The binder covers a largely helical face of the Photosystem II protein PsbQ from Gloeobacterales. This surface is rich in acidic side chains, with a few arginines, a nonpolar patch and a loop at one edge.

Target sequence: MRLPEALNREMFALMDRQLAVIDDATATEQALLDRYGENRQTLPNLTDLVAVREEGRENYRRLSNLLLTISGTLPEYATDAVRKLRQTAVFTGERIKTALFTVEEVKRNWRMP

Starting minibinder, 77 residues: DDDRLFELLRELRLAFSRGGMNPDAIREFYEKAREKYGDLSPDQWREFFRVAKKYARANRALYDLLDELERDRLRER

Backbone model:
């Protein structure tokens, strides 16, 4: 089944934002390692950044899997998958906000741009 | 003591950074870690599982396995 155009565009925009957050967390982890190393002072923030990346990867996988499922499903059977897609999108959007706050807090703690 | 926990946590971070941490992979990691770091205290193992579960919090299958392994470890004789 094809999604309504507006919903489809919204889902790909959300997935793009999720990839951007994953990249931001990964780049921040690398910068922290390069500038300050891995030690008892940096470990808590390195841990937070890995957790952000892993959550982001999982949420992205859920959205992509739902889109694939819906695409391969007859319209009369797709109602539950579309409902789950909308719920997952709302949840993912809220988790992206929290992840961005976490990454920015790490950057602030270590005086990174 | 804490140096060994730090080394274990570094290995855990690197394992997750490589990707592909599914239930089989984390079980294998834990079995090797139990063998290599078997003398860590219960408090040190609690911290290991706290960090591992933090990485797995969005992955129900992985989180539940880690929770099970933690209960098994902390009920040692």
């Amino acid at each position: 089944m094809r999604l309504p155009e507006a919903l489809n565009r919204e889902m790909f925009a959300l997935m793009d934002r999720q990839l951007a957050v994953i990249d931001d967390a990964t780049a921040t982890e690398q910068a922290l390692l390069d500038r300050y190393g891995e030690n008892r002072q940096t470990l808590p923030n390195l841990t937070d950044l890995v957790a952000v990346r892993e959550e982001g990867r999982e949420n992205y996988r859920r959205l992509s899997n739902l889109l694939l499922t819906i695409s391969g499903t007859l319209p009369e059977y797709a109602t539950d998958a579309v409902r789950k897609l909308r719920q997952t999108a709302v949840f993912t959007g809220e988790r992206i906000k929290t992840a961005l706050f976490t990454v920015e807090e790490v950057k602030r703690n270590w005086r990174m741009p | 003591d804490d140096d060994r926990l730090f080394e274990l946590l570094r290995e855990l971070r690197l394992a997750f950074s490589r990707g592909g941490m599914n239930p089989d992979a984390i079980r294998e990691f834990y079995e090797k870690a139990r063998e290599k770091y078997g003398d860590l205290s219960p408090d040190q193992w609690r911290e290991f599982f706290r960090v591992a579960k933090k990485y797995a919090r969005a992955n129900r299958a992985l989180y539940d396995l880690l929770d099970e392994l933690e209960r098994d470890r902390l009920r040692e004789r």

Every structure and binding outcome here is computed, and none has been measured. Each design mutates the reference, meaning the best binder so far, and is compared with it. Mutations always refer to the binder.

## Design 1

What does D2A/F6R do in the first helix?

Result: Predicted affinity is lower, so the starting binder remains the reference. Asp2 loses its backbone hydrogen bond to target Arg40. Phe6 lies against target Glu38, Asn39 and Leu43, whereas Arg6 finds no stable partner. The salt bridge from binder Asp3 to target Arg40 also disappears, suggesting that this end of the helix loosens.

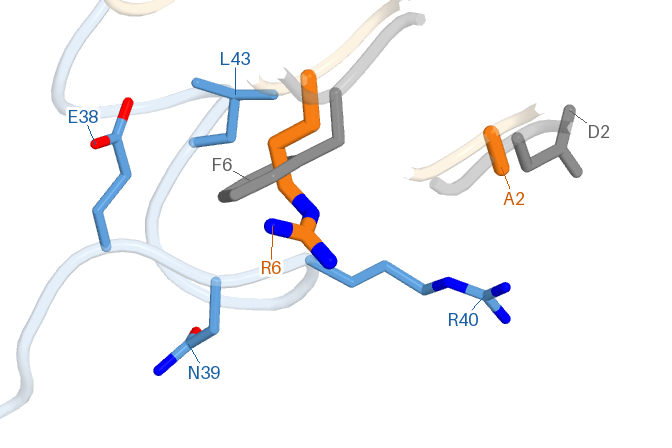
F6R and D2A near target Glu38, Asn39, Arg40 and Leu43, with old side chains gray, new ones orange and target residues blue. These views use one predicted model apiece and draw its polar contacts as dashes; the text goes by what most predictions agree on, which may be fewer bonds.

## Design 2

How does D2A/K54R/A58V fare, spanning the first helix, the third and the following loop?

Result: Predicted binding is greatly reduced. Ala2 gives up the hydrogen bond to target Arg40, but Arg54 keeps the salt bridge to target Asp48, and Val58 retains alanine's contacts with target Glu55, Glu58 and Arg62. These modest changes do not explain so large a drop.

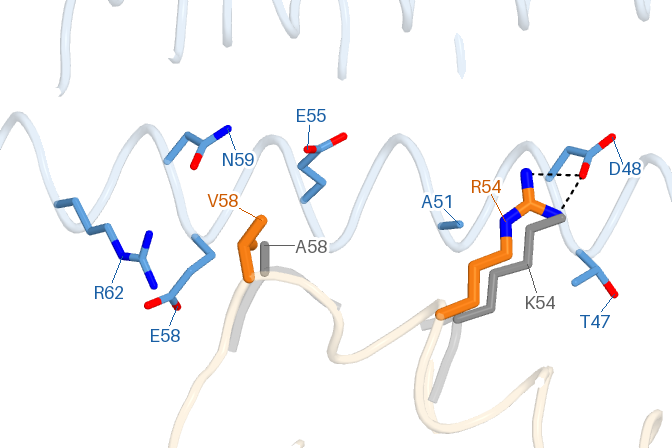
A58V and K54R beside target Asp48, Ala51, Glu55, Glu58 and Arg62.

## Design 3

What happens with R13V/R57K, in the first helix and the loop after the third?

Result: The predicted effect is strongly negative, and the binder can no longer be placed reliably. In the reference, Arg13 forms salt bridges with target Glu29 and Glu38, and Arg57 with target Glu55. Lysine preserves a positive charge while valine cannot, making R13V the likelier cause, though it is not tested alone.

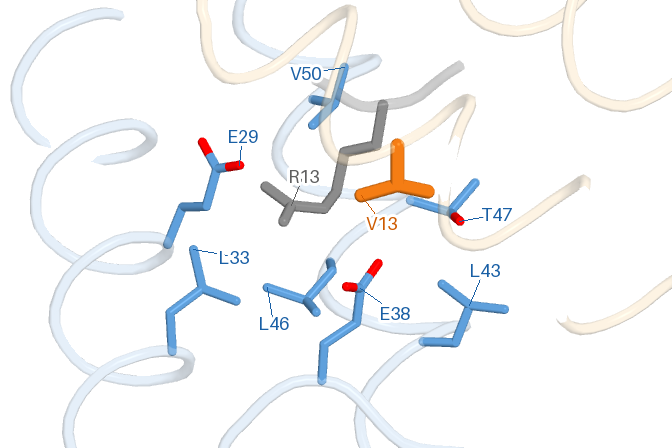
R13V with target Glu29, Leu33, Glu38 and Val50.

## Design 4

What is the effect of Y55V in the third helix?

Result: Predicted affinity is higher, and this becomes the reference. Tyr55 covers target Thr47, Val50 and Ala51, while the smaller valine rests on Ala51. Binder Arg13 also trades target Leu33 for Leu43. Reduced contact at position 55 does not explain the gain, but this mostly nonpolar patch may suit an aliphatic side chain better than a bulky, hydroxyl-bearing ring.

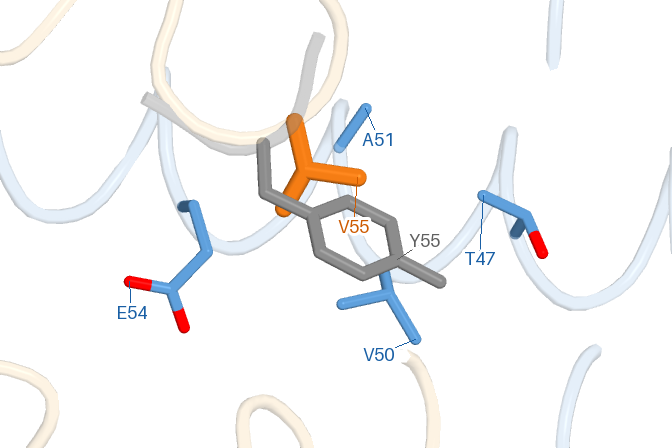
Y55V facing target Thr47, Val50, Ala51 and Glu54.

## Design 5

Does the loop mutation R57L make a difference?

Result: Predicted binding is essentially unchanged, and the reference stays. Arg57 pairs with target Glu55 but also sits near the positive target Arg95. Leucine makes no lasting contact, so the lost attraction and relieved repulsion may roughly cancel.

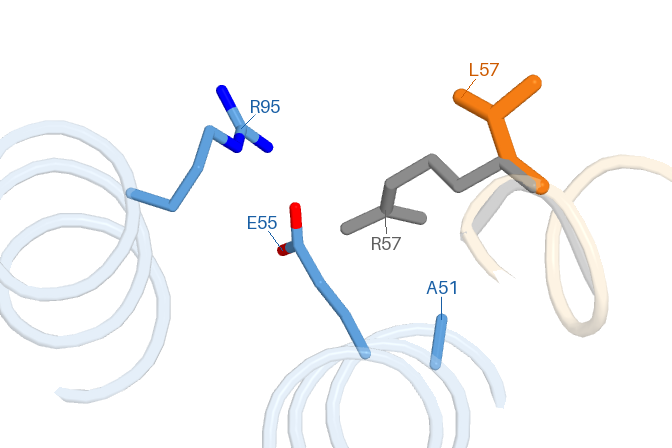
R57L near target Ala51, Glu55 and Arg95.

## Design 6

How does the first helix respond to F6Y/L14R?

Result: The pair is expected to enhance affinity, and both mutations are carried forward. Tyr6 keeps the ring's packing on target Asn39, Arg40 and Leu43 and adds a hydrogen bond to the backbone of target Glu38. Leu14 only grazes that glutamate, whereas Arg14 forms a salt bridge with it. Either mutation, or both, could supply the gain.

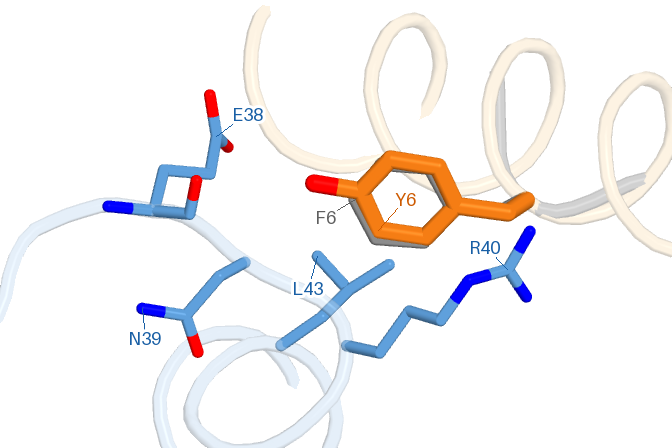
F6Y against target Glu38, Asn39, Arg40 and Leu43.

## Design 7

What follows from D3P/Y6E in the first helix together with N59R in the loop?

Result: Predicted affinity is much lower. Pro3 cannot maintain the salt bridge to target Arg40. Glu6 still touches that arginine but loses tyrosine's hydrogen bond and other packing. Arg59 gains a salt bridge to target Glu54, which apparently cannot offset these losses.

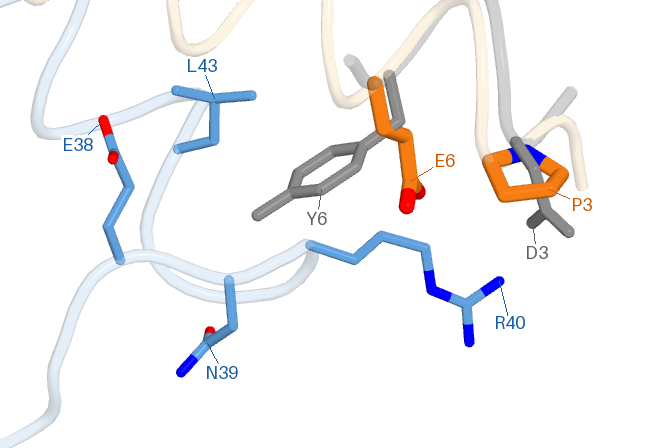
Y6E and D3P at the target's Glu38, Asn39, Arg40 and Leu43.

## Design 8

What does S17A/D39P do, in the first helix and a loop?

Result: The predicted effect is about neutral, so neither mutation is kept. Ser17 hydrogen-bonds to target Glu29 and Arg53, which alanine merely brushes. Position 39 has no stable target contact with either side chain. The serine's hydrogen bonds therefore seem dispensable, perhaps because water can replace them.

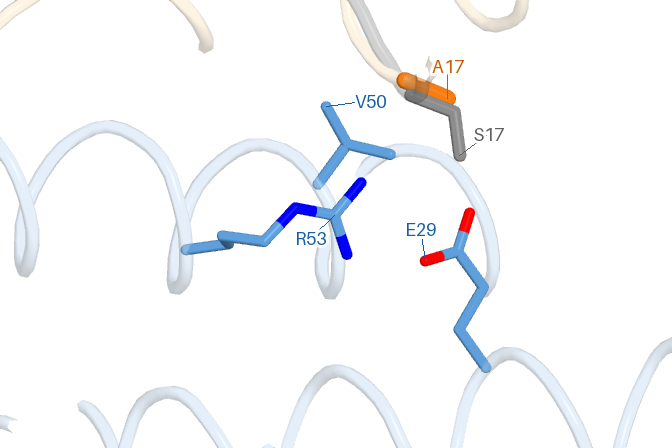
S17A beside target Glu29, Val50 and Arg53.

## Design 9

How does D1S/S17A/V55L perform, at the N terminus and in the first and third helices?

Result: Predicted binding is improved, and all three mutations enter the reference. Leu55 reaches target Thr47 and Val50 as well as Ala51, giving up valine's contact with target Glu54. Ala17 exchanges hydrogen bonds for packing on target Val50, while position 1 makes no steady contact. Fuller coverage of the nonpolar patch plausibly helps, although leucine's share is not isolated.

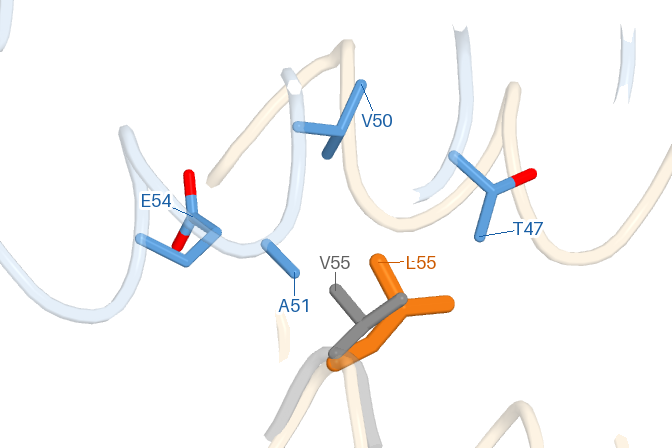
V55L over target Thr47, Val50, Ala51 and Glu54.

## Design 10

What comes of N59Y in the loop?

Result: This mutation is expected to reduce affinity. Like asparagine, tyrosine only skims target Glu58. Meanwhile binder Arg57 loses its contacts with target Ala51 and Glu55, so the ring may unsettle the loop while adding nothing.

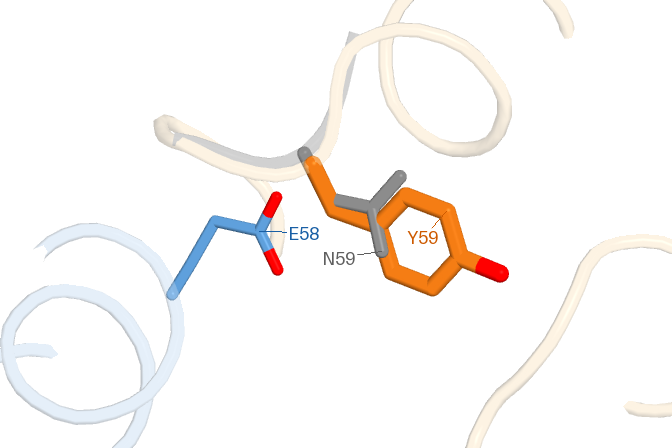
N59Y next to target Glu58.

## Design 11

What does the charge reversal R57E do?

Result: The predicted effect is negative. Glutamate loses arginine's packing on target Ala51 and its salt bridge to target Glu55, and forms no lasting pair with target Arg95. Since neutral leucine is tolerated here in an earlier reference, repulsion from Glu55 may matter more than the missing bridge.

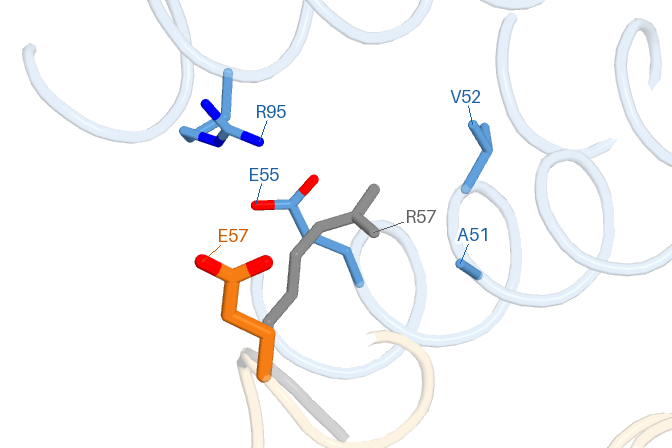
R57E near target Ala51, Val52, Glu55 and Arg95.

## Design 12

How does D3E/L9V in the first helix work with N59H in the loop?

Result: Predicted affinity is lower. Glu3 preserves the salt bridge to target Arg40, while Val9 and His59 make closer contact with target Leu43 and Glu58, respectively. These contacts offer no clear reason for the decline.

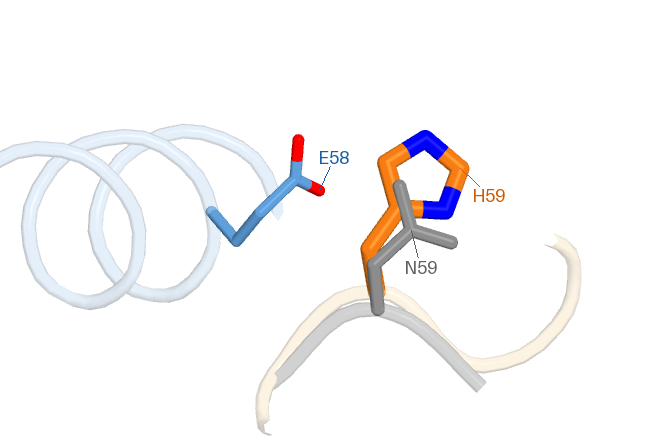
N59H alongside target Glu58.

## Design 13

What happens when Y6F/R13P in the first helix joins A58F in the loop?

Result: Predicted binding is sharply reduced. Phe6 lacks the hydrogen bond to target Glu38. Pro13 forfeits the salt bridges to target Glu29 and Glu38 and may distort the helix. Phe58 adds contact with target Glu54, but binder Arg57 loses its bridge to target Glu55. R13P is the leading suspect, though the others may contribute.

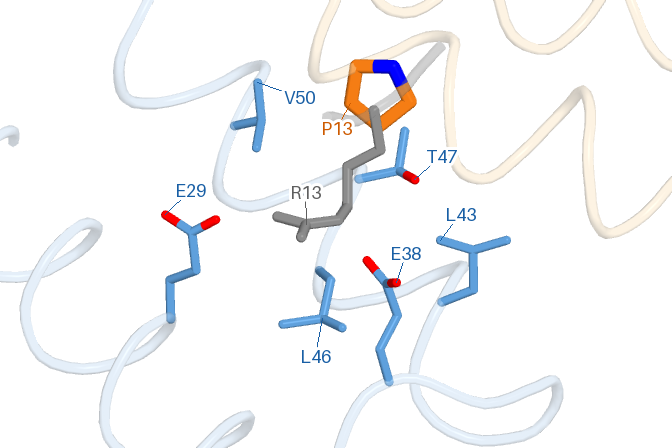
R13P with target Glu29, Glu38, Leu43, Leu46, Thr47 and Val50.

## Design 14

What is the outcome of F16N/K54W/R57W, across the first helix, third helix and loop?

Result: The combination is expected to reduce affinity greatly, and no trustworthy binding arrangement emerges. Phe16 has little target contact to lose, but Lys54 and Arg57 bridge to target Asp48 and Glu55. Bulky, uncharged tryptophans probably suit this acidic stretch poorly.

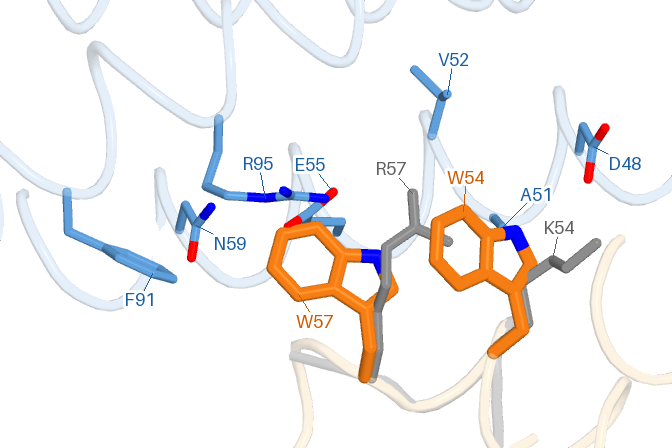
R57W and K54W laid onto the reference pose, near target Asp48, Ala51, Glu55 and Arg95.

## Design 15

How does N59E affect the binder?

Result: Predicted affinity is lower. Where asparagine makes only slight contact, glutamate brings a negative charge close to target Glu58, and binder Arg57 slips off target Ala51. Repulsion is plausible, but tyrosine also fares worse here, so the loop may simply favor asparagine.

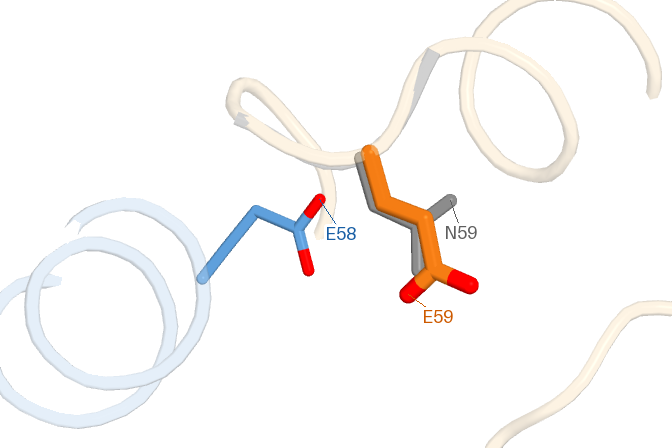
N59E next to target Glu58.

## Design 16

What does L55A do in the third helix?

Result: The predicted effect is strongly negative. Alanine touches target Thr47 but loses leucine's packing on Val50 and Ala51. The binder shifts, breaking the salt bridges from its Asp3 to target Arg40 and its Arg14 to target Glu38. A methyl group seems too small to hold it in position.

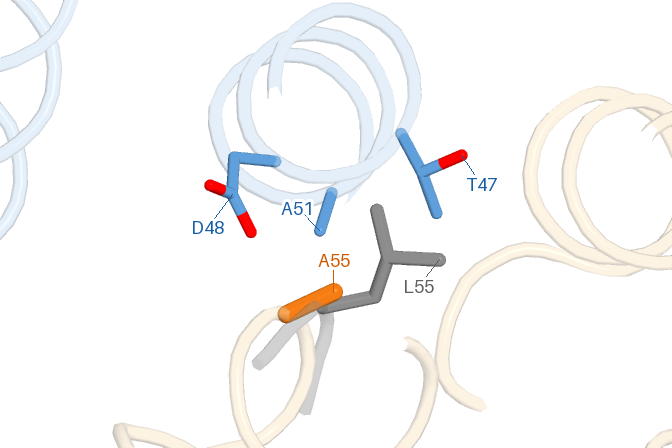
L55A at target Thr47, Asp48 and Ala51, with the old binder laid onto the new pose.

## The best design

Design 9 is the best overall. It carries D1S/F6Y/L14R/S17A/Y55L, with a confidently modelled interface and much higher predicted affinity than the starting binder.

Final sequence: SDDRLYELLRELRRAFARGGMNPDAIREFYEKAREKYGDLSPDQWREFFRVAKKLARANRALYDLLDELERDRLRER

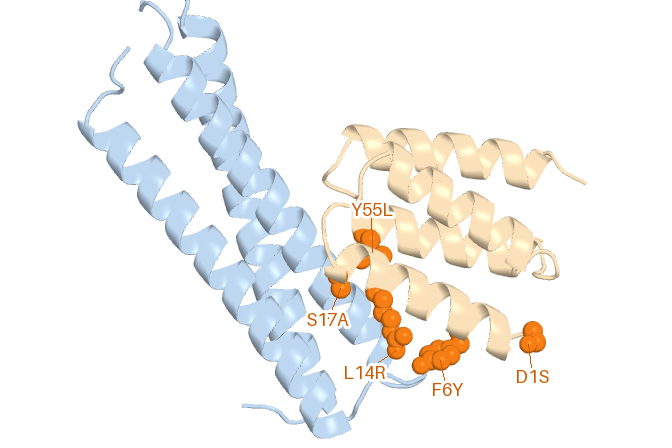
The whole final complex, with the target pale blue, the binder pale orange and side chains that differ from the start as orange spheres.

## What this target wants

The predictions favor a medium-sized aliphatic side chain at binder position 55, with leucine covering target Thr47, Val50 and Ala51 and binder Ala17 packing nearby. Tyrosine at 55 does less well, and alanine does poorly.

Around that patch, the favored binder complements the target's charges: Arg13 meets target Glu29 and Glu38, Arg14 meets Glu38, Lys54 meets Asp48, and Asp3 meets Arg40. Position 6 appears to need an aromatic ring against the target loop, with tyrosine adding a backbone hydrogen bond. Most evidence for these positions comes from combined mutations.

In the binder's loop, the predictions accept arginine or leucine at 57 and favor keeping Ala58 and Asn59. They argue against glutamate at 57 or 59 and tyrosine at 59. Less directly, they discourage charged residues at 6, replacing Arg13, and bulky aromatics at 54, 57 or 58.